# Interface mutations in a minibinder designed against a fission yeast oligoribonuclease

The site on the exonuclease domain of the probable oligoribonuclease from Schizosaccharomyces pombe posed a mixed chemical problem. A binder had to cover nonpolar side chains on strands and helices while accommodating the charged groups and exposed loop backbone around them. All structures and binding effects described here came from evaluating computer-modelled interfaces, and none was measured.

Target sequence: VWIDCEMTGLEVGKHVLMEVAAIITDGNLRPVEEKFDAVIKLDEKQLSEMNDWCIEQHGKSGLTERCRQSNLTVKDVENQLLAYIKKYIPKKREALIAGNSVHADVRFLSVEMPKIIEHLHYRIIDVSTIKELAKRWCPDIPAYDKKGDHRALSDILESIG

Starting binder sequence: QSRNERLAELAREIVRSGLARTLAEAIARLRRRVTDEEDFRKGALFVLLYMMEDILDIVRGRR

Predicted complex (target, then binder):
């Protein structure tokens, strides 16, 4: 299960989940056609915990306003995400969580959506690990985030992690 | 252009072509283009990385 979370910040206990997106792939990286994406209702106190960078980024993307307008609690999103995962992978402890710097997402999911973590295997697949290996085994590559027409993606991932 | 840069570009070409729909198909296409075993291992690492990044783009960029 490939997961990407947006948070109000990086400190579990202070900051909270804003949005959870997911897609199922098999071991050959073939994605299913159905994608999961849900925005969690947040109050002004929760939104106020964002630093200036998060305020600008989530305001610019419109995520902050989507959180204000959402009708889904964190519990609602947990149940919907669990149903999405179970549709493709009904057995507990079978699917791995995958993403970029996904250990941070796991920390937030463990606190706010424990049913998801309980359903998944404890092992992770982290793209940042593969990237770090590539840097070390192939050192002559110019240091560009070559998704570099989408440099912001790499920079955002490194900022979050 | 360095050897590693050429391998990275080849891997990107294979992945972005859309002709390989799975990791196994992308690796098979790389095998046909690269005979040196060290180059093949490096190219396979780049193929894996770029395919994983495409999945991340789906999760993030095509919400």
């Amino acid at each position: 299960v490939w997961i990407d979370c947006e948070m109000t910040g990086l400190e579990v206990g202070k900051h909270v989940l804003m949005e959870v997106a997911a897609i199922i792939t098999d071991g050959n990286l073939r994605p299913v056609e159905e994608k999961f994406d849900a925005v969690i209702k947040l109050d002004e106190k929760q939104l106020s915990e964002m630093n200036d960078w998060c305020i600008e980024q989530h305001g610019k993307s419109g995520l902050t306003e989507r959180c204000r307008q959402s009708n889904l609690t964190v519990k609602d999103v947990e149940n919907q995400l669990l149903a999405y995962i179970k549709k493709y992978i009904p057995k507990k402890r079978e699917a791995l969580i995958a993403g970029n710097s996904v250990h941070a997402d796991v920390r937030f999911l463990s606190v706010e959506m424990p049913k998801i973590i309980e359903h998944l295997h404890y092992r992770i697949i982290d793209v940042s690990t593969i990237k770090e290996l590539a840097k070390r085994w192939c050192p002559d590559i110019p240091a560009y985030d070559k998704k570099g027409d989408h440099r912001a993606l790499s920079d955002i991932l490194e900022s979050i992690g | 252009q360095s050897r590693n840069e050429r391998l990275a570009e080849l891997a990107r070409e294979i992945v972005r072509s859309g002709l390989a729909r799975t990791l196994a198909e992308a690796i098979a296409r790389l095998r046909r283009r690269v005979t040196d075993e060290e180059d093949f291992r490096k190219g396979a690492l780049f193929v894996l990385l770029y395919m994983m990044e495409d999945i991340l783009d789906i999760v993030r960029g095509r919400r």

The 63-residue binder had three helices. Helix 3 supplied most of the contacts, while helix 1 lay near target C138 and I141 and the start of helix 2 met target N28. Each design was made from, and compared with, the current lead, initially the starting binder. All mutations were in the binder.

## Design 1: L56M

Binder L56, in helix 3, lay against target W2, G99, N100 and V127. Methionine was predicted to strengthen binding, and the mutation was kept. In a shifted pose, M56 touched target W2, D4 and G99, and binder M52 reached target I130. The flexible, unbranched side chain may have helped the helix settle in this sequence background.

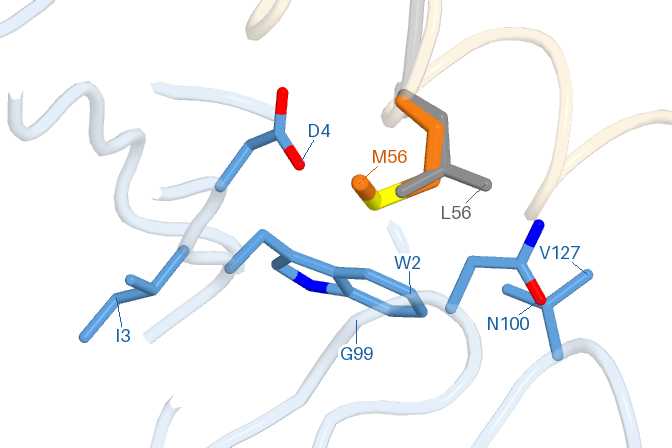
L56M is shown with the old side chain in gray, the new one in orange and target residues, including W2, D4, G99, N100 and V127, in blue. Here and below, any dashes link polar atoms that lie close in one sampled model; only those that persist from model to model count as bonds in the text.

## Design 2: E5Q/T22D

Binder E5 in helix 1 touched target P142, and T22, in the loop before helix 2, touched target N28 and R30. The double mutant ranked slightly better and became the current lead. D22 formed a hydrogen bond with target N28 and a salt bridge with R30, whereas Q5 only grazed target I141. Charge pairing was a plausible source of the gain, but neither mutation was tested alone.

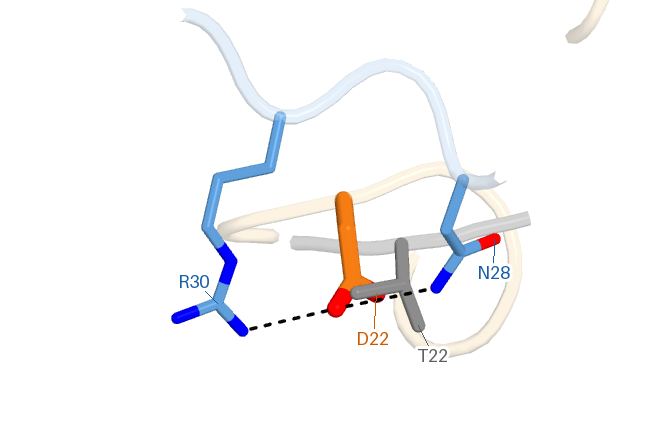
T22D is shown beside target N28 and R30.

## Design 3: K42M

Binder K42, in helix 3, rested against target C138. The methionine variant was predicted to bind worse and was dropped. M42 still touched C138, but binder L45 lost target A134 and binder D22 lost its hydrogen bond to target N28. The contact at position 42 itself did not explain the decline.

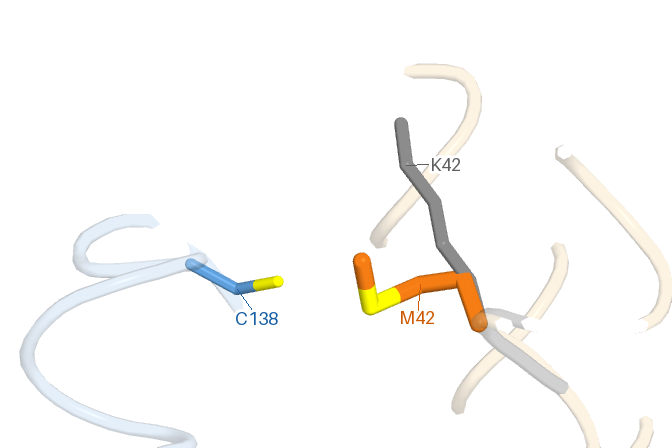
K42M is shown near target C138, with the old binder superimposed on the new pose.

## Design 4: M52I

Binder M52, in helix 3, contacted the nonpolar target residues W2, V127 and I130. With isoleucine the design ranked far worse, so methionine stayed. I52 kept W2 and V127 but lost I130, and the pose moved, separating binder L23 from target L29. A shorter side chain branched near the backbone probably could not fill the same space, despite being hydrophobic.

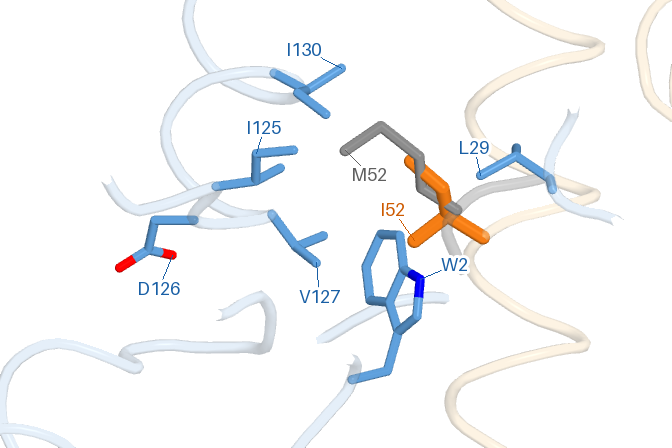
M52I is shown among target residues including W2, L29, V127 and I130.

## Design 5: R21N

The binder loop residue R21 held its positive charge near target R30. Asparagine left the ranking essentially unchanged and was not adopted. N21 made little contact, and the salt bridge between binder D22 and target R30 disappeared, perhaps cancelling any relief from repulsion.

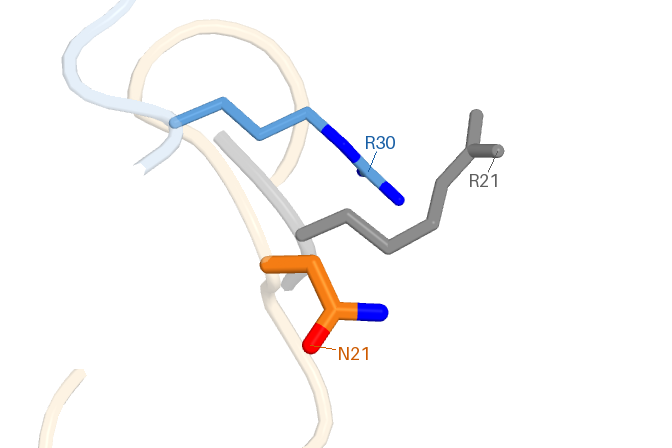
R21N is shown next to target R30.

## Design 6: N4D/R21N

This design paired R21N, near target R30, with a mutation of binder N4, which contacted target C138 and I141 from helix 1. The pair was predicted to weaken binding and was discarded. Binder D4 kept I141 but sat near the like charge of target D140, and binder D22 and A24 lost hydrogen bonds to target N28. Because R21N alone had been neutral, the aspartate was the likelier cause.

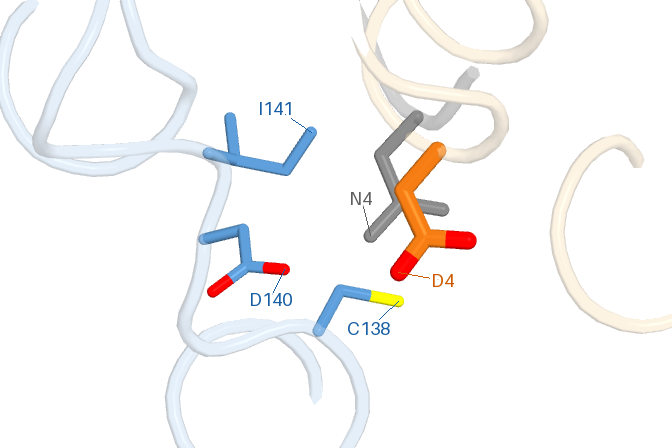
N4D is shown with target C138, D140 and I141.

## Design 7: Q5Y

Binder Q5, in helix 1, made only glancing contact with target I141. The tyrosine variant ranked level with the current lead, which was retained. Y5 reached target L153, while binder M52 lost target V127. The new peripheral contact evidently brought no net benefit.

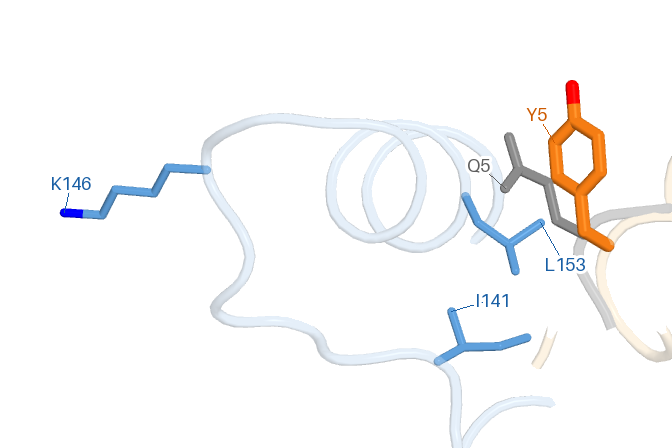
Q5Y is shown with target I141, K146 and L153.

## Design 8: N4I

Isoleucine replaced binder N4, the helix 1 neighbour of target C138 and I141. This design ranked worse and was set aside. I4 touched target P139 and I141, while binder D22 and A24 lost polar contacts with the target loop carrying N28 and R30. A branched nonpolar residue may have suited this edge less well than a small polar one, disturbing distant contacts.

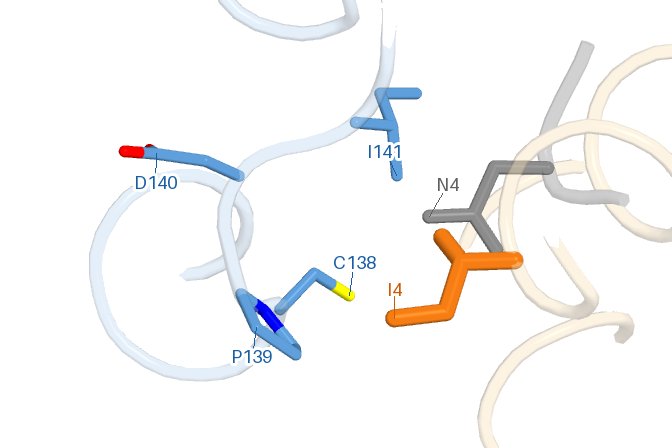
N4I is shown alongside target C138, P139, D140 and I141.

## Design 9: N4D/F46L

Binder N4 in helix 1 and F46 in helix 3 both lay against target C138 and I141. The double mutant was predicted to bind better and became the current lead. Both new residues kept those contacts, and binder D4 formed a hydrogen bond to the backbone of target D140 despite their like charges. The pose shifted, bringing binder L45 onto target L133. The smaller leucine may have let helix 3 seat better, although this comparison alone could not separate the mutations.

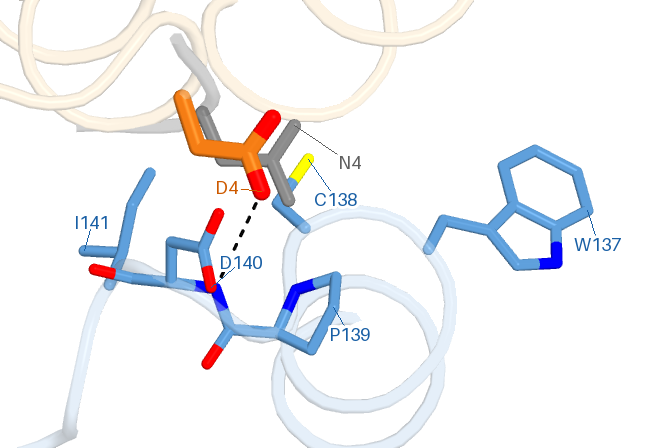
N4D is shown with the target segment from W137 to I141.

## Design 10: R12L/I55Y

Binder R12 in helix 1 had no consistent partner, whereas I55 in helix 3 contacted target W2, T25 and L29. Together the mutations were predicted to weaken binding greatly, and neither was kept. L12 touched target I160, and Y55 added target I23, P31 and a hydrogen bond to the L29 backbone. However, the pose moved, and binder L48 and I58 lost interactions with target I130 and K35, respectively. The bulky ring may have displaced helix 3, though R12L could also have contributed.

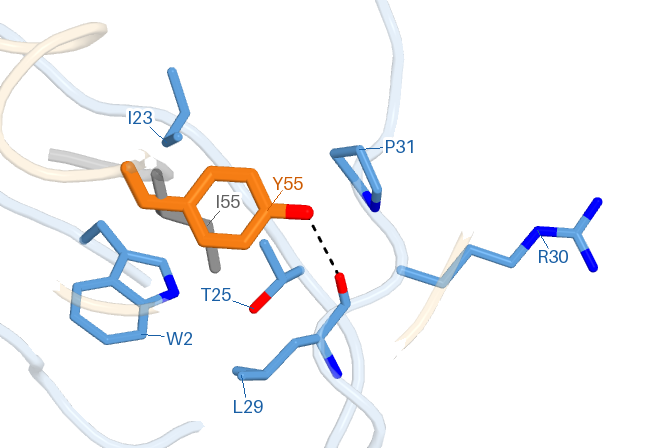
I55Y is shown among target residues including W2, I23, T25, L29 and P31.

## Design 11: D4N

Binder D4, which touched target C138, I141 and the acidic D140, was returned to asparagine. The reversion ranked slightly better and was carried forward. N4 contacted target C138 and formed a hydrogen bond to the P139 backbone, so it probably preserved a polar interaction without the repulsion. This lead differed from design 2 only by F46L, which identified the leucine as the source of the gain over that design.

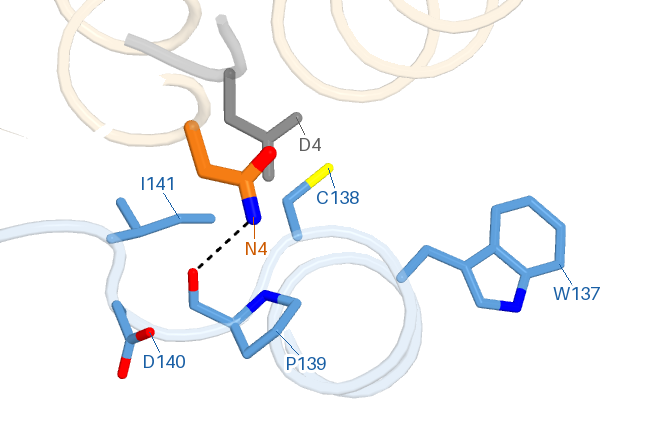
D4N is shown with target W137, C138, P139, D140 and I141.

## Design 12: R16Y/L49K

Binder R16 in helix 1 lacked a stable contact, and L49 in helix 3 lay against target I130 and K131. Predicted binding hardly changed, and the current lead stood. K49 kept both neighbours and added target A134, presumably using its hydrocarbon stem much as leucine had. Y16 engaged target D145 to K147, but hydrogen bonds lost at target N28 and K35 may have offset this.

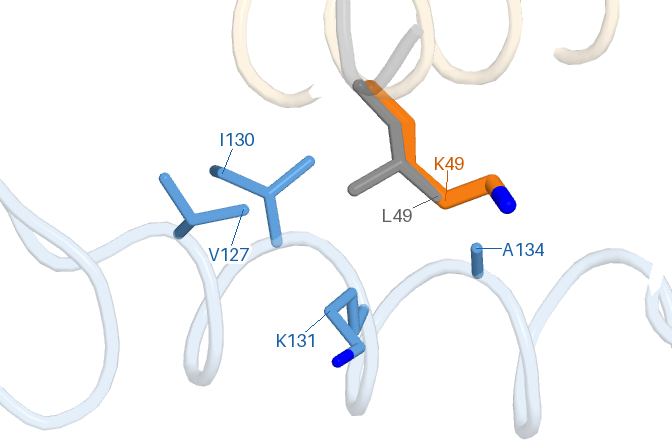
L49K is shown against target V127, I130, K131 and A134.

## Design 13: Q5E

In the current lead, Q5 of helix 1 formed a hydrogen bond to the backbone of target D140. Restoring glutamate made no appreciable difference to the ranking, and glutamine was retained. E5 lay near the like charge of target D155, while binder D22 regained its salt bridge to target R30. This tolerance suggested that T22D had mattered more in design 2, although the background had since changed.

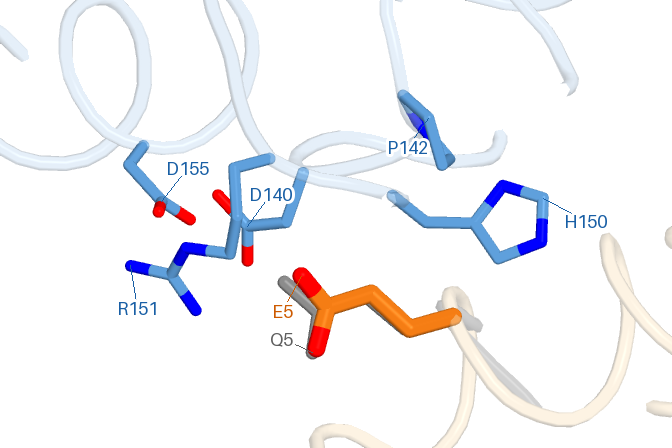
Q5E is shown with target residues including D140, P142 and D155.

## Design 14: Q1M/R12M

The terminal binder residue Q1 had no regular partner, while R12 in helix 1 now formed a salt bridge with target D145. The design ranked about the same and was not taken further. M1 remained free, and M12 touched target Y144. Nonpolar contact may have substituted for a salt bridge of modest value.

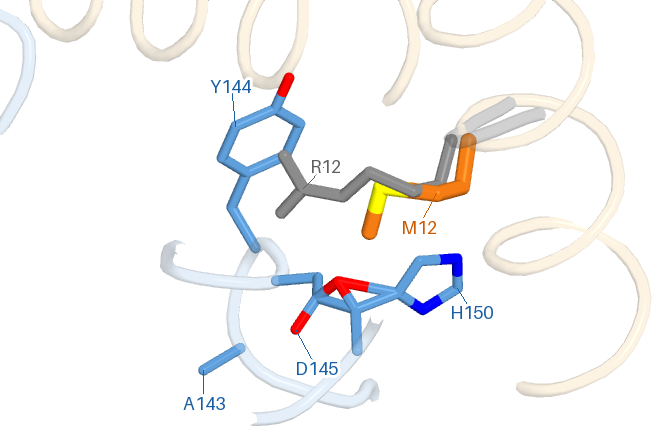
R12M is shown near target A143, Y144, D145 and H150.

## Design 15: R16L/I58K

Binder R16 in helix 1 made no lasting contact, and I58 in helix 3 formed a hydrogen bond to target K35 through its backbone. The mutations had little effect on predicted binding and were not kept. L16 also found no partner, and K58 only brushed target I23 and K35. Neither side chain appeared central to the interface.

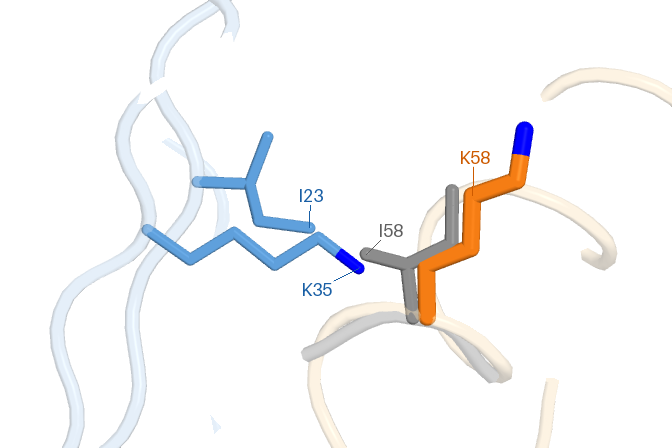
I58K is shown beside target I23 and K35.

## Design 16: G61Q

Binder G61, just beyond helix 3, scarcely reached target K35. Glutamine gave a comparable ranking, leaving the current lead in place. Q61 formed a hydrogen bond to K35 through its backbone, so the added side chain probably contributed little.

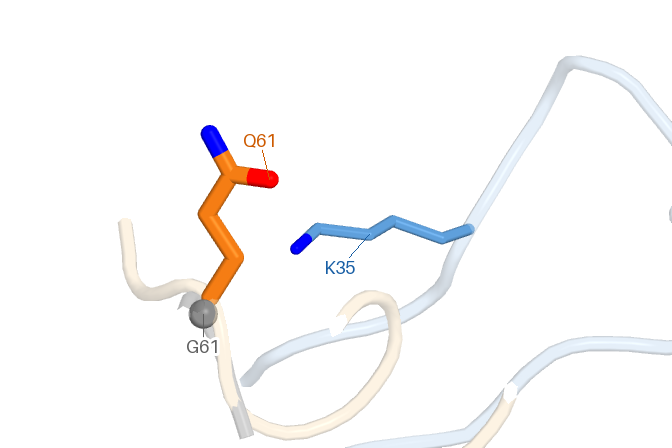
G61Q is shown next to target K35.

## Design 17: A24R/M56L

Binder A24 in helix 2 made a backbone hydrogen bond to target N28, and M56 in helix 3 contacted target W2, D4 and G99. The double mutant was predicted to bind about equally well and was not adopted. R24 preserved the backbone bond, and L56 resumed its starting contacts with target W2, G99, N100 and V127. Either the earlier advantage of methionine depended on background, or arginine compensated for its loss.

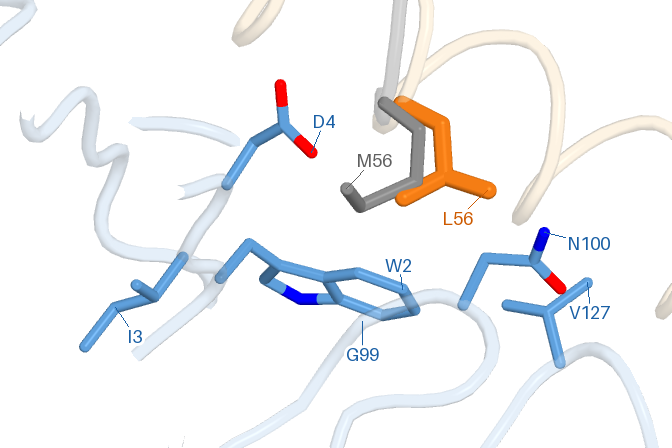
M56L is shown among target residues including W2, D4, G99, N100 and V127.

## Design 18: K42L

Leucine replaced binder K42, which touched target C138 from helix 3. The ranking was practically unaltered, and lysine stayed. L42 contacted target W137 instead, and binder L46 lost target C138. The contacts did not reveal why leucine was tolerated here when methionine, in an earlier lead, had not been.

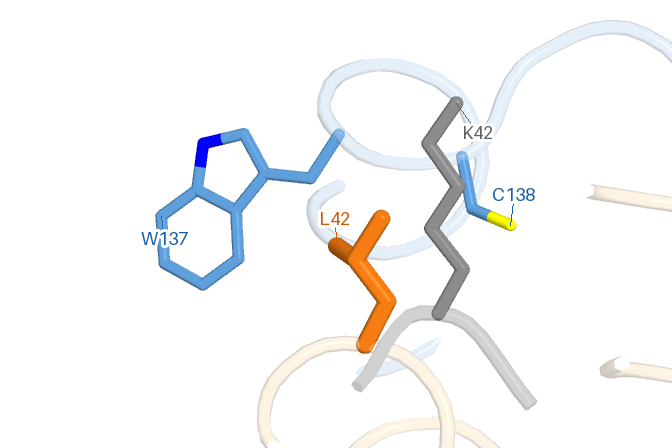
K42L is shown with target W137 and C138.

## Final design: E5Q/T22D/F46L/L56M

Design 11 was the best overall. It ranked far better than the starting binder, and its interface was predicted with moderate confidence.

Final binder sequence: QSRNQRLAELAREIVRSGLARDLAEAIARLRRRVTDEEDFRKGALLVLLYMMEDIMDIVRGRR

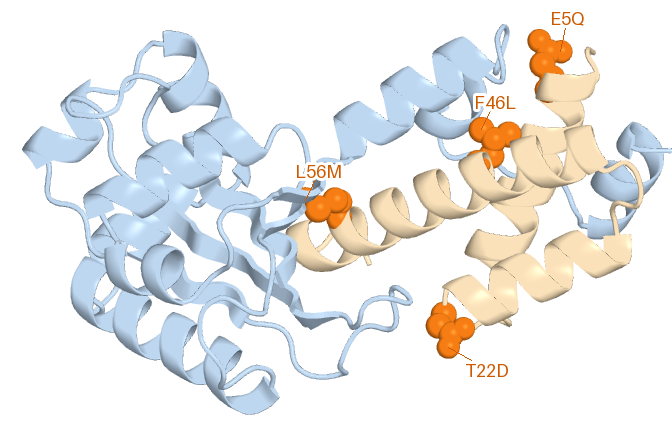
The final complex is shown with the target in pale blue, the binder in pale orange and the side chains that differ from the start as orange spheres.

## What the predictions favored

The predictions favored a largely aliphatic face on binder helix 3. Binder L45, L46, L48 and L49 covered the target surface from I130 to C138, while M52, I55, M56 and V59 gathered around target W2. Shape appeared to matter beyond hydrophobicity: methionine was strongly preferred to isoleucine at position 52, leucine to phenylalanine at 46 and, less certainly, methionine to leucine at 56.

Around this face, the best model had a neutral asparagine at binder position 4, an aspartate at 22 beside target N28 and R30, backbone hydrogen bonds from 23 and 24 to target N28, and a salt bridge from binder R60 to target D4 that no mutation probed. The predictions argued against isoleucine at binder positions 4 and 52, methionine at 42 and, mildly, negative charge at 4. A bulky aromatic at 55 was also suspect, although it was never tested alone. Substitutions at binder positions 1, 5, 16, 21, 58 and 61 offered little, and added contacts did not by themselves improve predicted binding.